# Fitting a nanobody to ribosomal protein S9

How can a nanobody grip a surface that mixes lysines and aspartates with greasy side chains? Burying hydrocarbon pays, but stripping water from a charge is costly unless a partner replaces it. The target here is 30S ribosomal protein S9 from the Parcubacteria group, possibly one domain of it. All structures and binding changes below are predictions, not measurements.

Target: MVKLFKADKPSFDDWSANKKRISEYFPVSKLQNIITAPLDKTSLRDKFKAEIISKGGGKNGQAEAIRLAISRALVKFDGGLKKILKSHGYLTRDARKVERKKPGLKKARRAPQWQKR

Starting nanobody: QVQLQESGGGLVQPGGSLRLSCAASGSTFDIHEMGWYRQPPGKQREWVATILLRGSKLYADSVKGRFAISRDNAKNTVYLQMNDLKPEDTAVYYCNAHTLPRRSWGQGTQVTVSS

Here is the predicted structure of the unmutated complex.
Amino acid sequence: MVKLFKADKPSFDDWSANKKRISEYFPVSKLQNIITAPLDKTSLRDKFKAEIISKGGGKNGQAEAIRLAISRALVKFDGGLKKILKSHGYLTRDARKVERKKPGLKKARRAPQWQKR
Amino acid sequence: QVQLQESGGGLVQPGGSLRLSCAASGSTFDIHEMGWYRQPPGKQREWVATILLRGSKLYADSVKGRFAISRDNAKNTVYLQMNDLKPEDTAVYYCNAHTLPRRSWGQGTQVTVSS
Repeated sequence: MVKLFKADKPSFDDWSANKKRISEYFPVSKLQNIITAPLDKTSLRDKFKAEIISKGGGKNGQAEAIRLAISRALVKFDGGLKKILKSHGYLTRDARKVERKKPGLKKARRAPQWQKR
Repeated sequence: QVQLQESGGGLVQPGGSLRLSCAASGSTFDIHEMGWYRQPPGKQREWVATILLRGSKLYADSVKGRFAISRDNAKNTVYLQMNDLKPEDTAVYYCNAHTLPRRSWGQGTQVTVSS
């Protein structure tokens, strides 16, 4: 469950996860980077803040689920963000399902040479 | 590359209005967003407004309700309608286009609101 709010240069301290500051709930910077990546890759990091409710699983799985949820919320806000978020793999739950048509060299259909999450 | 040309700046009295234009040319297919920034005298450049590919709009708190960003896709042109101008709106206004990860900037247009 992620809610995005428009904000002008929000501090990361303005974000929350499970009613705590996000730095308190996710103290590891690697997980924080996973969570903010959709906003970073679309250059919207300074224009939104998030309220997050995440349950179940470990902190790594929660961070990835939050990344997916933020990415979906961004696409709902503006559909033009879908292409960029998809190219980074941020719109898929299963990283093992990210495929390259014939290891990036040929062209069964002119897809990008490789796709990563 | 994307080239940006601003126009529409000038001198205006407090309470007045101006409309800025920014025409984009070159490799415009790669533009992810366009927007406006401004640099007040003696201060750092600050964000004003952004328009996304599908027309979603974002505004800085200082201009919300007074400024409106819009776009004409047929002309590759973005506009900033500035209403109820105040002396603190005095700045050089820059158009910006983001083609991820690269940003292109116009040369700027001066807006002066004399009190």

Numbering runs sequentially along each chain, without an antibody scheme. Substitutions are always in the binder, and each variant is built on, and compared with, the best design so far.

## 1. E33D+G55A

Problem: E33 in CDR1 grazes target L44, and G55 in CDR2 grazes target D78. Any predicted binding penalty from E33D+G55A?

Solution: Yes, a large one, and the variant finds no reliable pose. Alanine may strain a turn that needs glycine, but either substitution could be responsible.

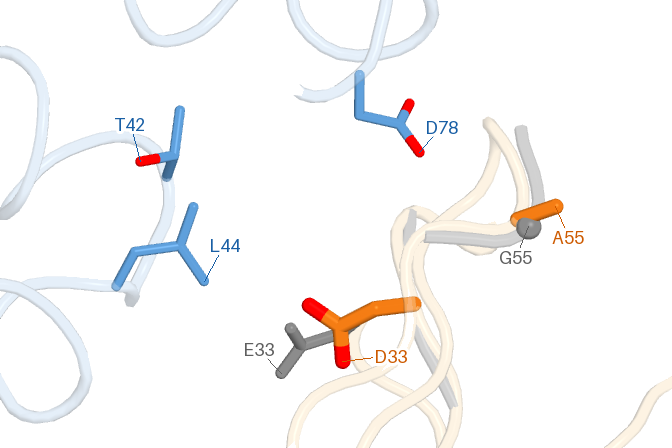
E33D+G55A overlaid on the earlier pose near target T42, L44 and D78, with old side chains gray, new ones orange and target residues blue. Here and below, any dashes link polar atoms that lie close in one sampled model; some don't hold up in repeat predictions, and the text doesn't count them.

## 2. E33L+L52G

Problem: E33 grazes target L44, while L52 in CDR2 rests on target F77 and D78. Compare E33L+L52G with the best design so far: which is predicted to bind more tightly?

Solution: The variant, which is carried forward. L33 packs against target L44 and L81, while G52 only brushes D78. Binder D30 gains a salt bridge to target K83, and binder K57 a backbone hydrogen bond to target K6. Leucine plausibly suits the greasy patch better than a carboxylate, though glycine may also help the loop settle.

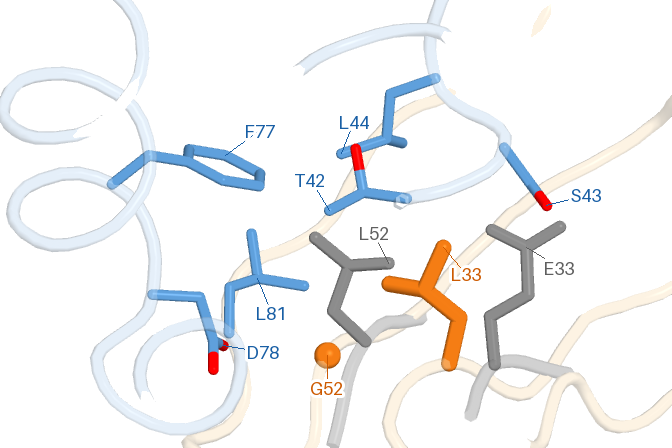
E33L+L52G near target L44, F77, D78 and L81.

## 3. G52Q+L58M

Problem: G52 brushes target D78, and L58 in CDR2 nestles against target K6, K47, F48 and F77. Predict the consequence of G52Q+L58M for engagement.

Solution: Probably much weaker engagement, with no dependable placement. Glutamine may crowd the loop, or flexible methionine may fit less snugly than leucine.

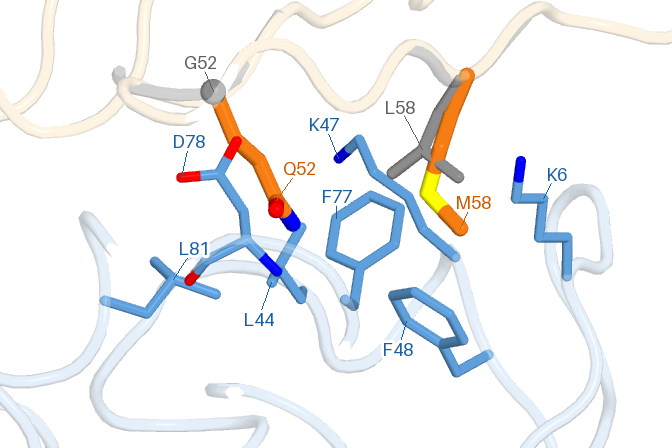
G52Q+L58M overlaid on the earlier pose near target K47, F48, F77 and D78.

## 4. F29E+L58F

Problem: F29 in CDR1 skims target K83, and L58 lies against target K6, K47, F48 and F77. Does F29E+L58F improve predicted binding?

Solution: No, it makes it far worse, leaving the pose uncertain. The ring at 58 may be too bulky, or losing F29 may unsettle CDR1.

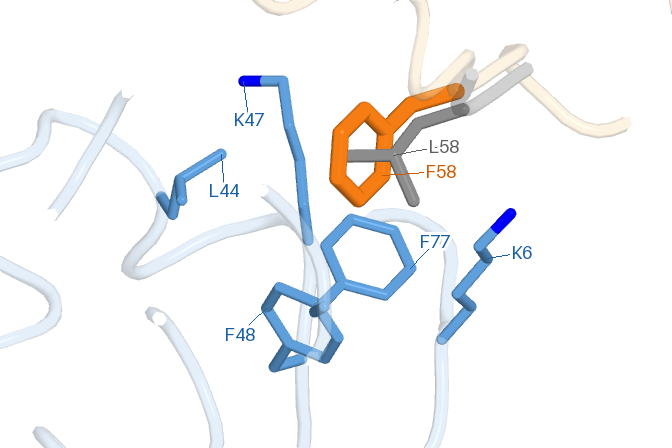
L58F near target K6, K47, F48 and F77.

## 5. S56R+K57Q

Problem: In CDR2, S56 packs on target F77 and D78, hydrogen-bonding to F77's backbone and to D78 through both backbone and side chain. K57's backbone bonds to target K6. Does S56R+K57Q bring about stronger predicted binding?

Solution: No, it weakens sharply. R56 keeps most of serine's contacts but loses the side-chain bond to target D78. Q57 loses the bond to K6, and binder H98 gains contact with target T42. Arginine's bulk may displace the neighboring backbone, though the substitutions cannot be separated.

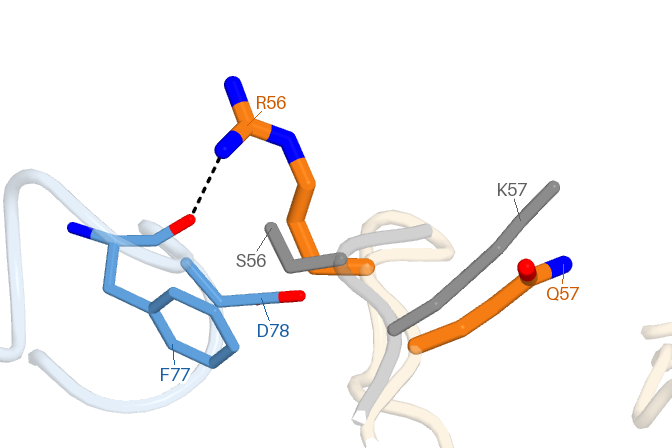
S56R+K57Q near target F77 and D78.

## 6. S56I

Problem: S56 sits against target F77 and D78, hydrogen-bonded to both. Is S56I expected to bind less or more avidly?

Solution: Far less avidly, with no credible pose. A branched, greasy side chain probably cannot fit this close, polar spot.

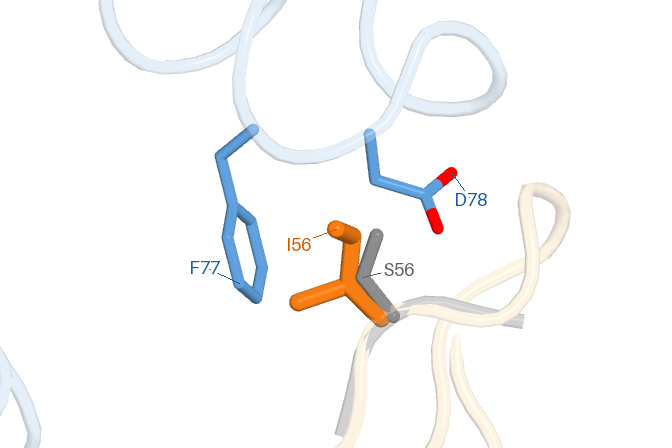
S56I overlaid on the earlier pose near target F77 and D78.

## 7. T50Y+P101W

Problem: T50 in CDR2 grazes target K47, and P101 in CDR3 has no lasting target contact. Any predicted penalty from T50Y+P101W?

Solution: Yes, a heavy one, and no reliable complex emerges. Tyrosine may crowd the interface, or losing proline may loosen CDR3. The contacts cannot decide.

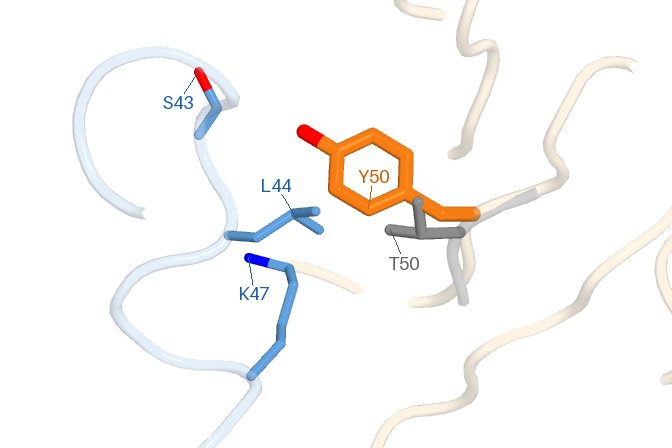
T50Y near target S43, L44 and K47.

## 8. L58F+P101F

Problem: L58 contacts target K6, K47, F48 and F77, while P101 has no steady partner. Which should bind more tightly, L58F+P101F or the best design so far?

Solution: The best design so far, by a wide predicted margin. The variant's placement is uncertain. Two losses now share L58F, which suggests crowding, although neither isolates it.

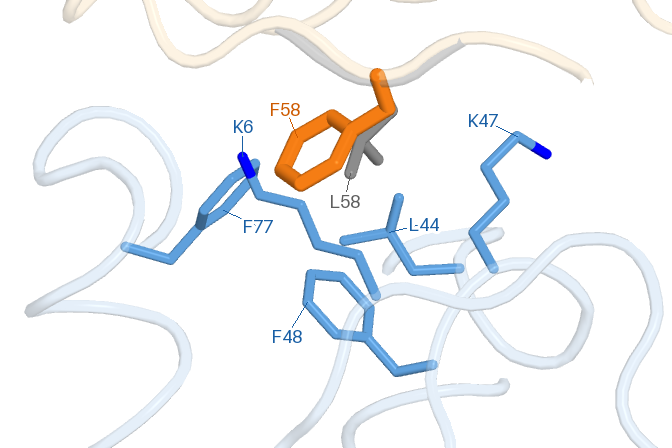
L58F overlaid on the earlier pose near target K6, K47, F48 and F77.

## 9. R54N+L58Y

Problem: R54 in CDR2 packs on target D78 and G79, with a backbone bond to D78. L58 occupies its niche by target F48 and F77. Predict the consequence of R54N+L58Y.

Solution: Probably much weaker engagement, without a trustworthy pose. Losing a positive charge near target D78 could hurt, as could another ring at 58.

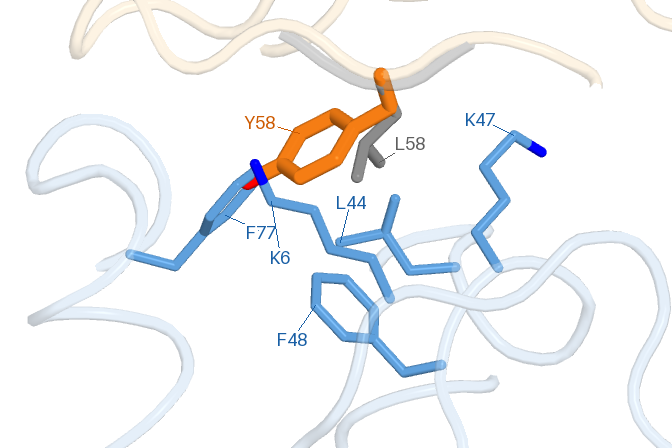
L58Y overlaid on the earlier pose near target K6, K47, F48 and F77.

## 10. K57T+L100F

Problem: K57's backbone bonds to target K6, and L100 in CDR3 touches target I84. Does K57T+L100F improve predicted binding?

Solution: Yes, and both substitutions are kept. T57 preserves the backbone bond, and F100 spreads over target K41, T42 and I84, while binder H32 loses contact with I84. Broader packing may help, as may removing a lysine near the target's own lysines.

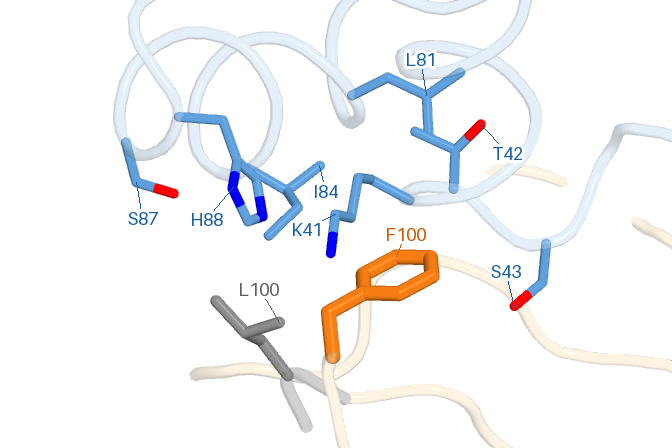
L100F near target K41, T42 and I84.

## 11. H32Y

Problem: H32 in CDR1 now bonds to the backbone of target G80 and leans on target K83. Does H32Y bring about stronger predicted binding?

Solution: Yes, and it joins the best design so far. Y32 bonds to target K41's backbone and packs on T42, L81 and I84. Binder F100 exchanges target T42 for H88. Tyrosine seems to suit this spot by covering hydrophobic surface while reaching a polar partner.

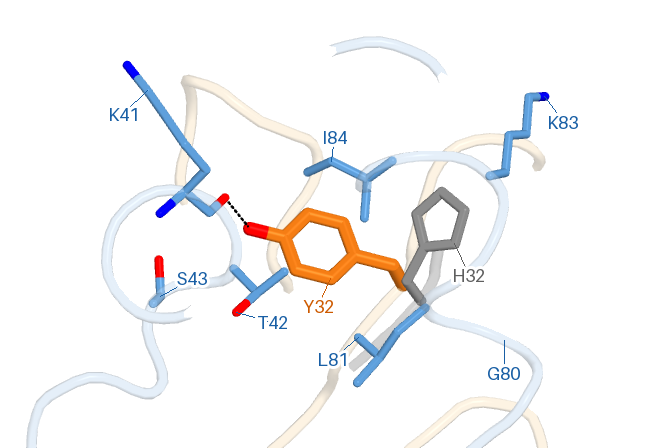
H32Y near target K41, T42, L81 and I84.

## 12. R54E

Problem: R54 lies against target D78 and G79, its backbone bonded to D78. Is R54E expected to bind less or more avidly?

Solution: Much less avidly, and it settles into no reliable pose. Repulsion between the new carboxylate and target D78 is a likely cause.

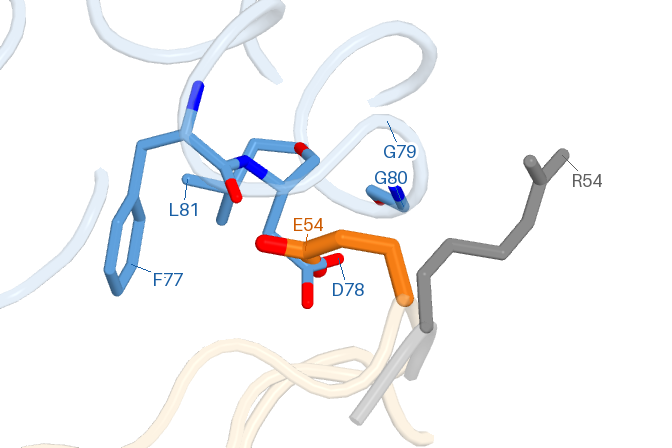
R54E overlaid on the earlier pose near target D78 and G79.

## 13. L58Y

Problem: L58 still packs on target K6, K47, F48 and F77. Any predicted penalty from L58Y alone?

Solution: Yes, a large one, with the pose left unresolved. Tyrosine by itself suffices for the loss, suggesting a niche shaped for leucine, consistent with every earlier change here.

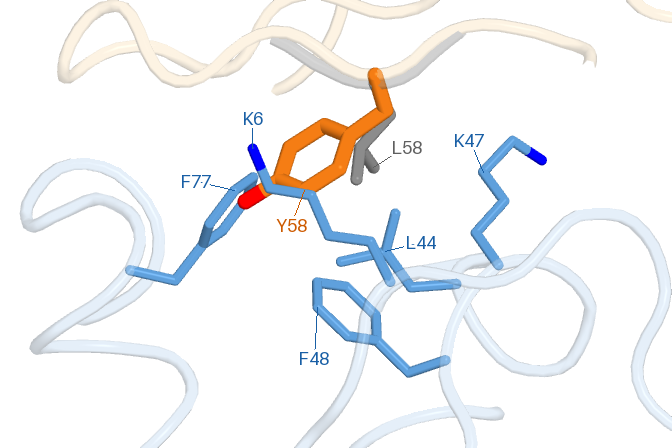
L58Y overlaid on the earlier pose near target K6, K47, F48 and F77.

## 14. H98N

Problem: H98 in CDR3 hydrogen-bonds to target S43. Which is predicted to bind more tightly, H98N or the best design so far?

Solution: Neither; they look equivalent, and histidine stays. N98 only brushes target T42 and S43, so the lost bond apparently contributes little.

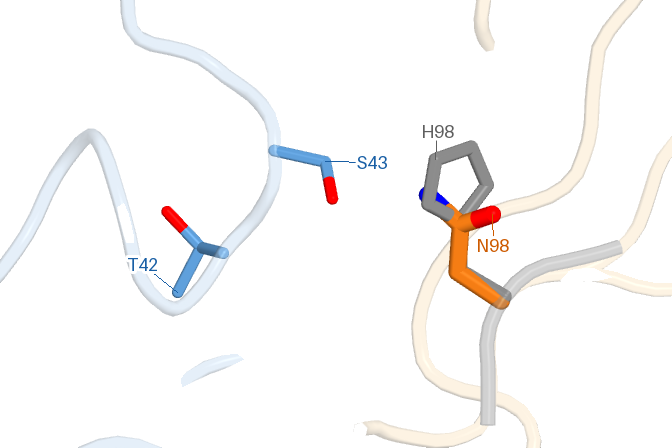
H98N near target T42 and S43.

## 15. F100L

Problem: F100 covers target K41, I84 and H88. Predict the consequence of F100L for engagement.

Solution: Probably no real change, so phenylalanine stays. L100 retains only target I84, and binder Y32 loses its bond to target K41. The ring appears dispensable with Y32 present, which cautions against crediting it alone for variant 10.

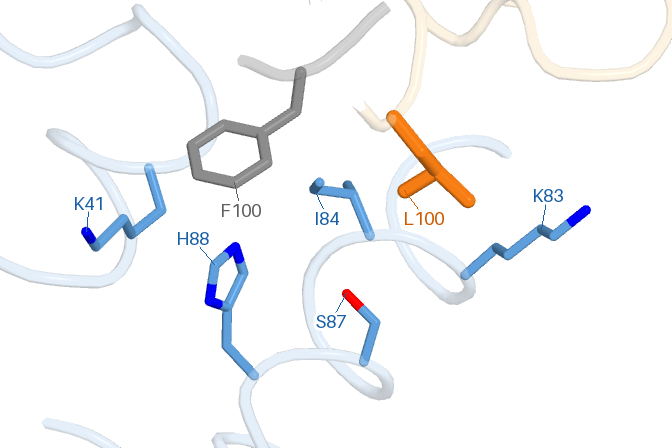
F100L near target K41, I84 and H88.

## 16. L53E+S56G

Problem: L53 in CDR2 rests on target G80, and S56 bonds to target F77 and D78. Does L53E+S56G improve predicted binding?

Solution: No, it is roughly neutral and is not kept. E53 stays on target G80 and adds a backbone bond to D78. G56 keeps only its backbone bond to D78, and binder Y32 loses its bond to target K41. Smallness may matter more at 56 than the hydroxyl, unless E53 compensates.

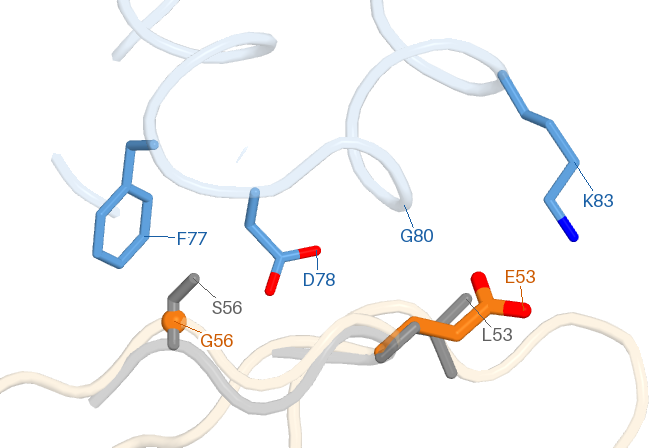
L53E+S56G near target F77, D78 and G80.

## What this target wants

The best design overall is variant 11, carrying H32Y+E33L+L52G+K57T+L100F. It has a confidently modelled interface and is predicted to bind far better than the start.

Final nanobody: QVQLQESGGGLVQPGGSLRLSCAASGSTFDIYLMGWYRQPPGKQREWVATIGLRGSTLYADSVKGRFAISRDNAKNTVYLQMNDLKPEDTAVYYCNAHTFPRRSWGQGTQVTVSS

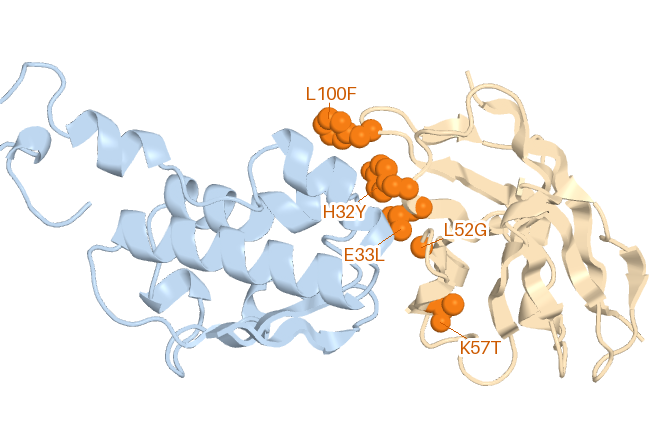
The final complex, with the target pale blue, the binder pale orange and side chains that differ from the start as orange spheres.

The predictions favor hydrophobic cover for target L44, L81 and I84: tyrosine at binder position 32, leucine at 33 (introduced alongside G52), and phenylalanine or leucine at 100. Binder D30 pairs with target K83, and framework W47 rests on target D8 and K47.

In CDR2, they favor preserving the backbone bonds to target D78 and K6, with arginine at 54, a small residue at 56 and leucine at 58 against target F48 and F77. Position 98 tolerates asparagine.

They disfavor glutamate at 54, bulky side chains at 56 and tyrosine at 58. Phenylalanine or methionine at 58, and changes to G55 or P101, are also suspect, though each was tried only with another substitution.